Mutating a nanobody against a SUKH-3 domain protein

The nanobody covered a largely helical surface of a SUKH-3 domain containing protein from Cellulomonas sp. JZ18. There, the N-terminal helix, the loop after it and nearby helices formed a hydrophobic patch edged with polar and charged residues. All structures and outcomes described here were computed, not measured.

Target sequence: MLEVLMALSALELLRRAGWSPDRRVPVDHLMSRLRDHGHDVVPPFRDLMAQFSGLVIRSEDGKRALEFDIDRALVLTDSDWCTQYSEEIDQTVTPVARQDPHLALLLDESGGFWGAYDDLYGYKGSDILQAIEWLLIDQPGSHKLDRSLPD

Starting nanobody: QVQLQESGGGLVQAGGSLRLSCAASGRTLSDYLVGWFRQAPGKEREFVATIVWALGSTYYTDSVKGRFTISRDNAKNTVYLQMNSLKPDDTAVYYCAAVDIEKNPNFDEDNVDYWGQGTQVTVSS

Predicted starting complex, target first:
């Protein structure tokens, strides 16, 4: 029951940000931009970003925000940087969102989500609601299982 | 309007598996939470599992986690409940249910917009 209540809280944050089940936005230009910057685009990217590109999802207290803006995510990442995380994760990853000041949200080949910041990275969920719960709803200390990139 | 039709119930020995299906007709399910409730004899109807259709996120009551899997097939407008490692306590009538996200994003009995007719699952010891 707690898990369902947290999931419904994540869904409410999405709806507050302007998400709806019917939301569809163009994404081909985003895929082209990523490829022009040397990133691979994982297969789940199209369907995810067709619903989420342009959204800013805020925590209940307003102190945290997850932004689905490729240009802002690309400020934090380049293809070499993402390659380091791809090697540790053993999957191709594509940046899809940013949480200030320094977190990039990465999408893997299976539709799972990873957070990467500084030299740390960690799994944030198998779908977007789990990632929102982790990043915007979960208590402090939820990042204690994050790993460091090797030196 | 949405009509929900369950199938796949039956009698199974403890430890066995069943797959329930709920086919929807009338309209697409993209605006809905879709899932399952169950009612054992002499008990109140209880939540089992739900899926957020548009996003694919799934949620379960604690007693079925790790044993049951909810999934959907967009092309067939159908939700499935794969029930593994069945126990006698899982014996119940299972009801498919749909809740309009725009009305209320809570999957509880009082907010259900559409119910299926129910399908009996009986788990023998």
């Amino acid at each position: 029951m707690l898990e369902v209540l947290m999931a419904l809280s994540a869904l409410e944050l999405l709806r507050r940000a302007g998400w709806s089940p019917d939301r569809r936005v163009p994404v081909d230009h985003l895929m082209s931009r990523l490829r022009d910057h040397g990133h691979d685009v994982v297969p789940p990217f199209r369907d995810l970003m067709a619903q989420f590109s342009g959204l800013v999802i805020r925590s209940e207290d307003g102190k945290r925000a997850l932004e689905f803006d490729i240009d802002r995510a690309l400020v934090l990442t380049d293809s070499d940087w993402c390659t380091q995380y791809s090697e540790e994760i053993d999957q191709t990853v594509t940046p899809v969102a940013r949480q200030d000041p320094h977190l990039a949200l990465l999408l893997d080949e299976s539709g799972g989500f990873w957070g990467a910041y500084d030299d740390l990275y960690g799994y944030k969920g198998s779908d977007i609601l789990q990632a929102i719960e982790w990043l915007l709803i979960d208590q402090p200390g939820s990042h204690k299982l994050d790993r460091s990139l090797p030196d | 309007q949405v009509q929900l039709q369950e199938s796949g119930g039956g009698l199974v020995q403890a430890g066995g598996s069943l797959r329930l299906s709920c086919a929807a007709s009338g309209r697409t399910l993209s605006d809905y939470l879709v899932g399952w409730f169950r009612q054992a004899p002499g008990k109140e109807r209880e939540f089992v599992a739900t899926i957020v259709w548009a996003l694919g996120s799934t949620y379960y009551t604690d007693s079925v986690k790790g044993r049951f899997t909810i999934s959907r097939d967009n092309a067939k407008n159908t939700v499935y409940l794969q029930m593994n490692s069945l126990k006698p306590d899982d014996t119940a009538v299972y009801y498919c249910a749909a809740v309009d996200i725009e009305k209320n994003p809570n999957f509880d009995e009082d907010n259900v917009d559409y119910w299926g007719q129910g399908t009996q699952v009986t788990v023998s010891s």

Numbering is sequential along each chain and follows no antibody scheme. At the start, CDR2 residue L55 lay against target W19, F52 and L129, flanked by binder A54 and S57. From the framework, F47 touched target V4, Y59 touched target V4 and A7, and K65 formed a salt bridge with target E3. Each variant was made from, and compared with, the best design so far, called the baseline.

1. V52K+S57Y ranked far worse than the starting design. In CDR2, V52 had grazed target L129 and S57 had hydrogen-bonded to target D127. The variant could not be placed reliably. A charge beside a leucine or a bulky ring replacing serine may have been responsible.

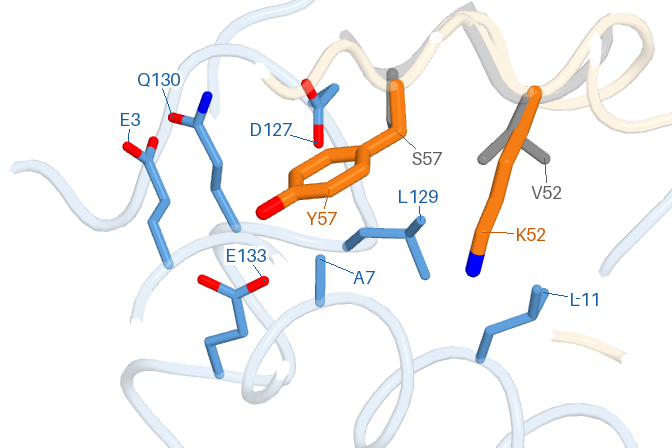
V52K+S57Y overlaid on the earlier pose near target L11, D127 and L129, with old side chains gray, new ones orange and target residues blue. Dashes in these pictures mark polar contacts in a single prediction; the text follows the consensus of the predictions, so the two can differ.

2. A54S+P105V left the ranking about where it was. In CDR2, serine kept alanine's contact with target P21 but lost target W19 and a backbone hydrogen bond to target Q51. In CDR3, valine settled against target L11 and R15, which proline had only skimmed. Losses and gains may have cancelled, and neither mutation was kept.

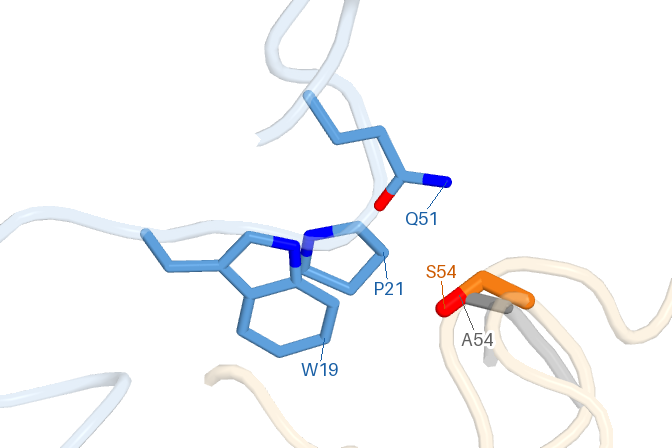
A54S with target W19, P21 and Q51.

3. With L33K+I101Y, the modelled interaction became much weaker. L33 in CDR1 had lightly touched target L8 and L11, and I101 in CDR3 had brushed target R15. No dependable pose emerged, so a misplaced charge could not be distinguished from an oversized ring.

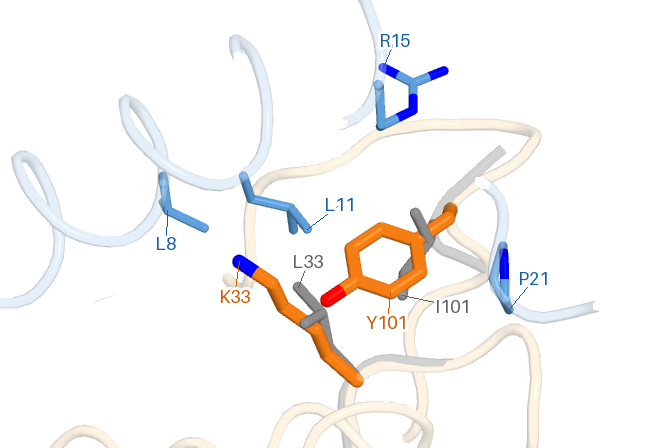
L33K+I101Y overlaid on the earlier pose near target L8, L11, R15 and P21.

4. S30L+A54D fell far below the baseline. S30 in CDR1 had sat at the fringe of target P21 and D22, while A54 had rested on target W19 and P21. The variant's placement was uncertain. Burying aspartate against those rings could be costly, although it was not tested alone.

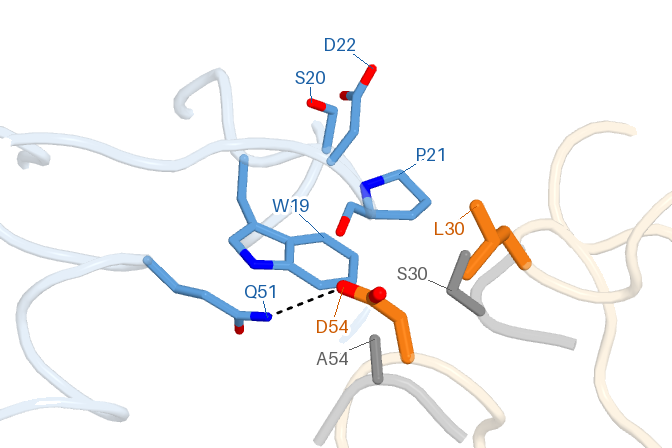
S30L+A54D beside target W19, P21, D22 and Q51.

5. P105T ranked better and became the baseline. Proline had made only glancing contact with the target's first helix, whereas threonine fitted against target L11 and E12 and hydrogen-bonded to the latter. Its methyl and hydroxyl groups probably suited this border between nonpolar and charged surface. Elsewhere, binder V52 gained contact with target L11, and binder N106 loosened from target L8.

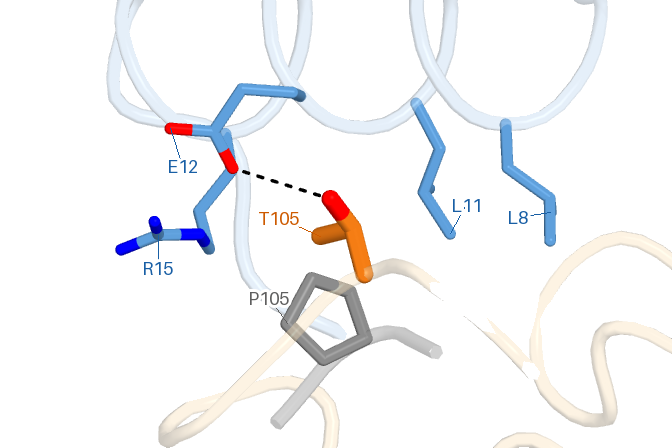
P105T with target L8, L11, E12 and R15.

6. A54Y greatly weakened the modelled interaction. Alanine had nestled against target W19 and P21, with its backbone bonded to target Q51, but tyrosine yielded no trustworthy pose. With the backbone so close to the target, there was probably no room for a ring.

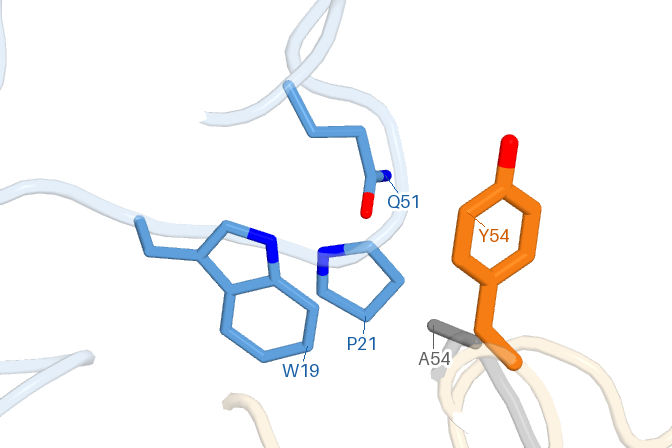
A54Y beside target W19, P21 and Q51.

7. I101E ranked worse. Isoleucine had skimmed target L11, R15 and W19, and glutamate formed a salt bridge with that arginine. However, binder T105 lost its hydrogen bond to target E12, and binder Y59 lost contact with target V4. The new charge pair apparently did not repay those losses or the cost of stripping water from a carboxylate.

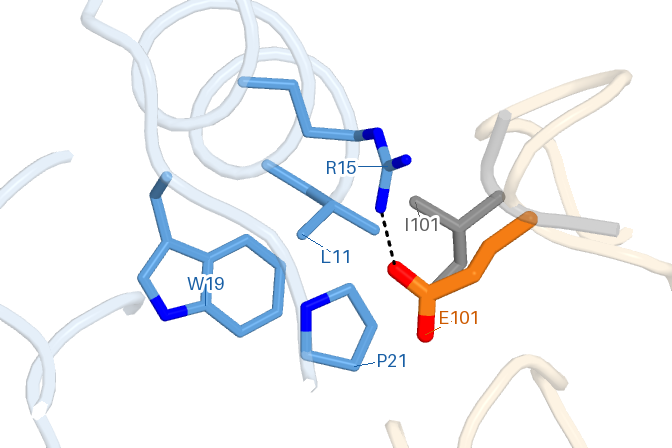
I101E among target L11, R15, W19 and P21.

8. For S57D+N106S, the ranking was far worse. S57 had hydrogen-bonded to target D127, and N106 in CDR3 had just reached target L8. No convincing pose was found. Repulsion between the two aspartates is a plausible cause, though the second mutation could have contributed.

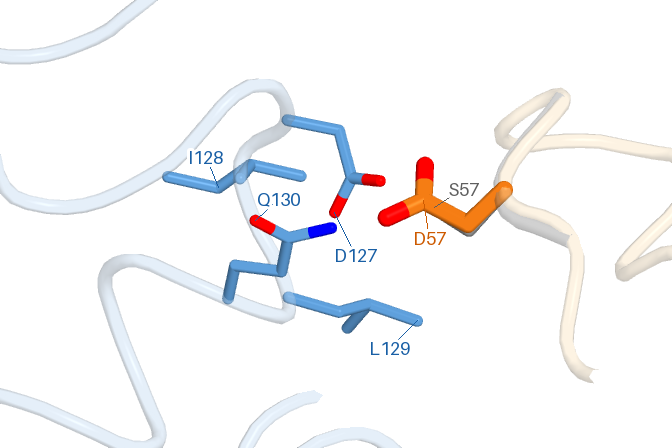
S57D overlaid on the earlier pose near target D127, I128, L129 and Q130.

9. A54V made no appreciable difference and was not kept. Valine still met target W19 and P21, without the backbone hydrogen bond to target Q51, while binder I101 gained contact with target P21. The position seemed to tolerate a modest increase in size.

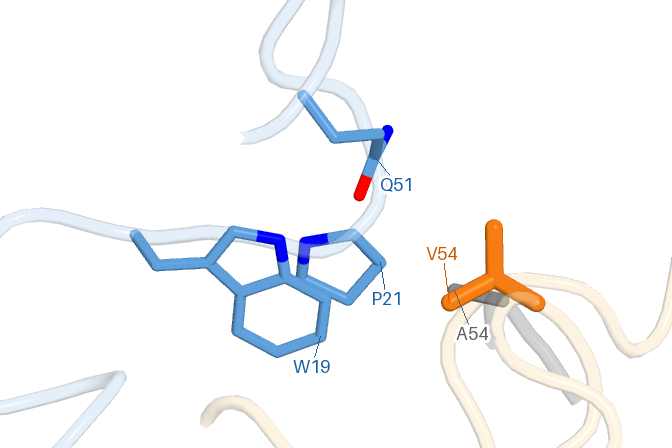
A54V with target W19, P21 and Q51.

10. S57A+I101V ranked about level with the baseline, which stayed in place. Alanine touched target D127 instead of hydrogen-bonding to it, and valine leaned on target L11 and P21, replacing isoleucine's faint contacts. The serine's hydrogen bond therefore looked dispensable, unless valine compensated for it.

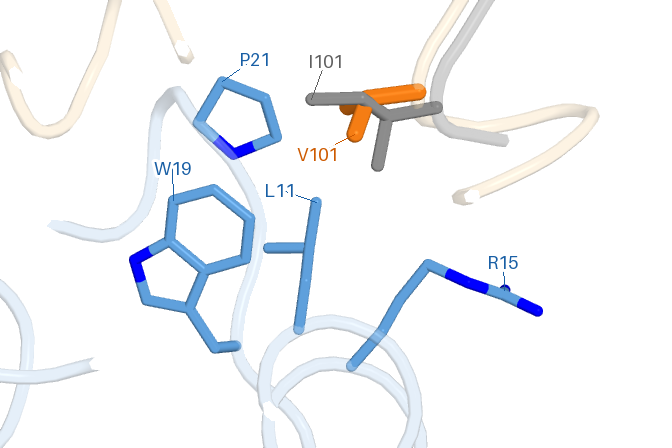
I101V among target L11, R15, W19 and P21.

11. E102Y strengthened the modelled interaction and was carried forward alongside P105T. This CDR3 glutamate had hardly engaged target R15, S20 and P21. Tyrosine lay against target S20 and P21 and hydrogen-bonded to target D22. Aromatic rings pair well with proline, and removing a negative charge near aspartate may also have helped. Binder I101 gained contact with target P21, while binder L33 lost target L8.

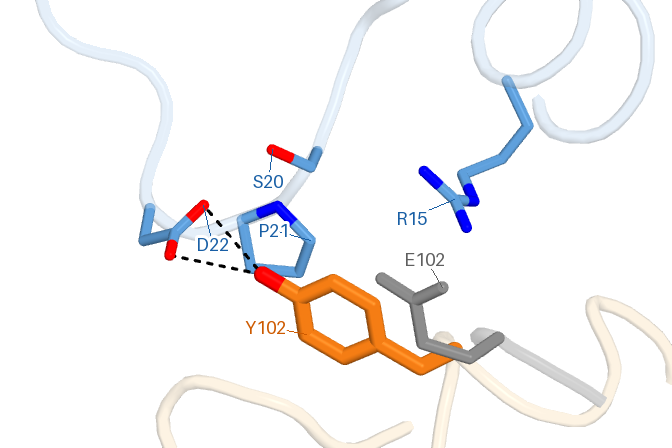
E102Y beside target R15, S20, P21 and D22.

12. N106Y+D108I ranked better, and both CDR3 mutations joined the baseline. Where asparagine had grazed target L8, tyrosine spread across target L5, L8 and S9 and hydrogen-bonded to the serine. D108 had made no lasting contact, and isoleucine only brushed target L5. Either wider coverage of the helix or removal of a charge could explain the gain.

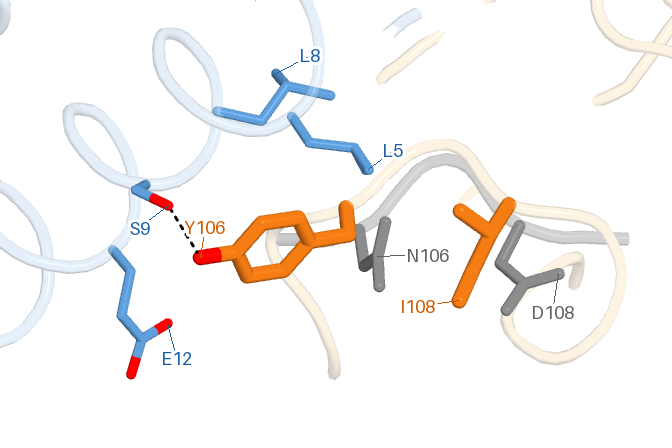
N106Y+D108I with target L5, L8, S9 and E12.

13. After L55F+S57G, the modelled interaction was far weaker. L55 had occupied the hydrophobic pocket of target W19, F52, I128 and L129, with S57 bonded to target D127. The variant had no reliable placement. Extra bulk in the pocket, a more flexible CDR2, or both may have unsettled it.

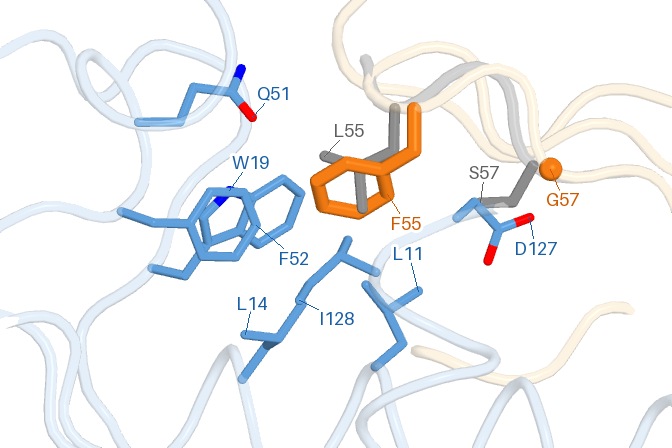
L55F+S57G near target L14, W19, F52, D127 and I128.

14. I101F ranked far worse. Isoleucine had by now rested on target R15 and P21, and phenylalanine added target L11, W19 and S20, while binder Y106 lost target L5. Broader contact did not mean a better fit, perhaps because the ring crowded this site and shifted CDR3.

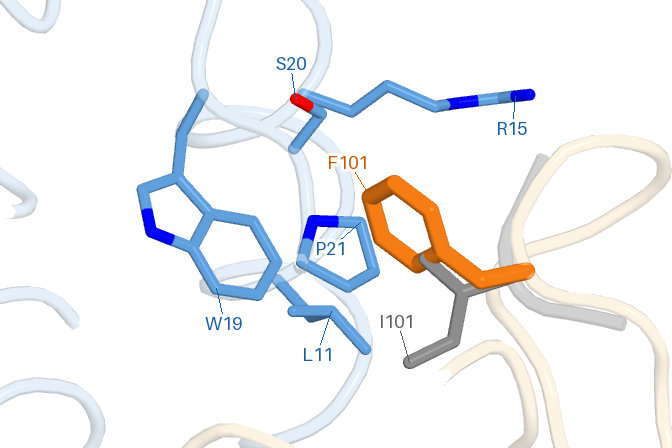
I101F among target L11, R15, W19, S20 and P21.

15. L55F alone sharply weakened the modelled interaction. Phenylalanine retained leucine's partners and also reached target L14, but binder A54 and I101 both lost contact with target P21. The larger, flatter side chain may have kept its neighbours from seating. It was enough to cause a large drop without S57G.

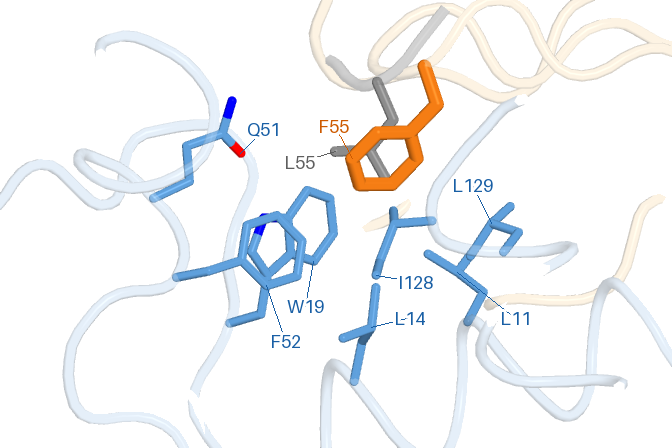
L55F with target L14, W19, F52, I128 and L129.

16. S30N+L55F ranked far below the baseline. Asparagine, like serine, scarcely reached target P21. Phenylalanine again added target L14 while binder A54 lost target P21, so the peripheral CDR1 mutation offered no rescue.

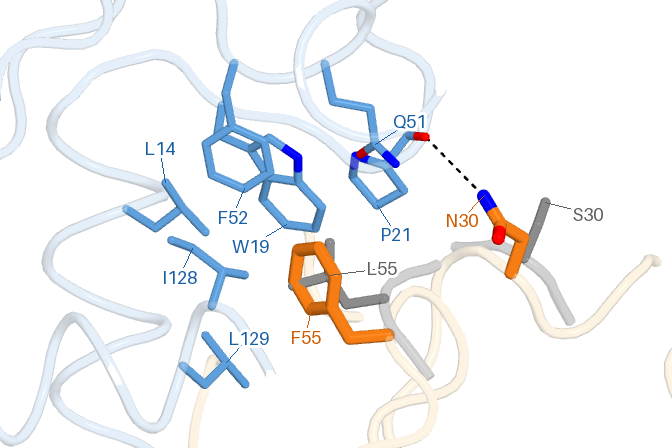
S30N+L55F near target L14, W19, P21, F52 and L129.

17. Y106K ranked about the same, and tyrosine was retained. Lysine merely grazed target L8, giving up contact with target L5 and the hydrogen bond to target S9, while binder V52 regained target L11. The contacts did not explain why so little changed. The earlier gain may have owed something to D108I, which was never tested alone.

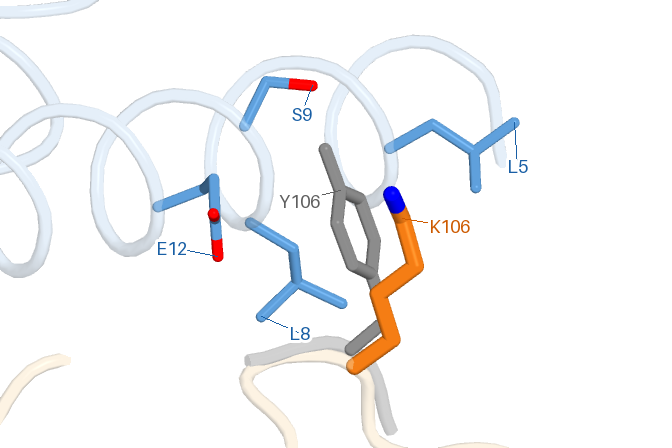
Y106K beside target L5, L8, S9 and E12.

18. With Y102W, the modelled interaction got weaker. Tryptophan lay against target R15 and S20 but lost tyrosine's contact with target P21 and its hydrogen bond to target D22. Binder T105 also lost contact with target R15. Tyrosine's smaller ring and terminal hydroxyl probably matched this loop more closely.

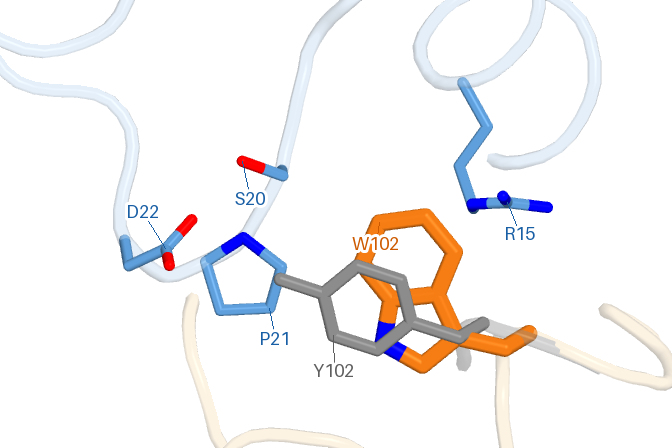
Y102W with target R15, S20, P21 and D22.

The best design was variant 12, carrying E102Y+P105T+N106Y+D108I, all in CDR3. It ranked far better than the start, and its interface was predicted with moderate confidence.

Final nanobody: QVQLQESGGGLVQAGGSLRLSCAASGRTLSDYLVGWFRQAPGKEREFVATIVWALGSTYYTDSVKGRFTISRDNAKNTVYLQMNSLKPDDTAVYYCAAVDIYKNTYFIEDNVDYWGQGTQVTVSS

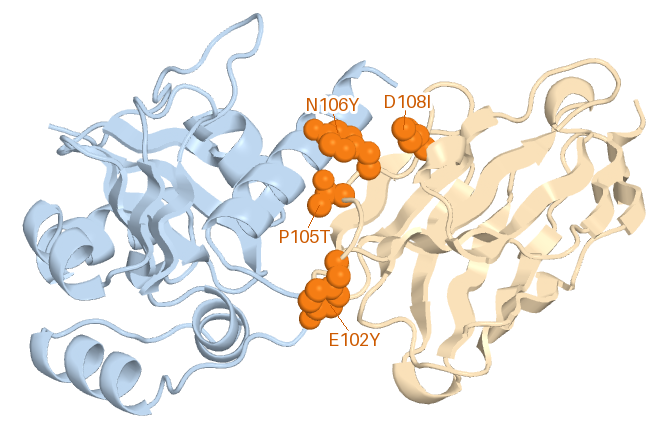
The final complex, with the target pale blue, the binder pale orange and side chains that differ from the start as orange spheres.

For this target, the predictions favored leucine at binder position 55, in the pocket of target W19, F52, I128 and L129. Around it, they favored small, uncharged residues at binder positions 54 and 57 and a branched aliphatic residue at 101. Side chains that both packed and hydrogen-bonded suited the rim: tyrosine at 102 for target S20, P21 and D22, and threonine at 105 for target L11 and E12. Binder Y106 and I108 helped as a pair, although lysine served about equally at 106. Framework F47, Y59 and K65 covered the target's N-terminal end but were never varied.

The predictions argued against aromatic bulk at binder positions 54, 55 and 101, glutamate at 101 and tryptophan at 102. New charges at 33, 52, 54 and 57 also looked unfavorable, though each was tried only alongside another mutation.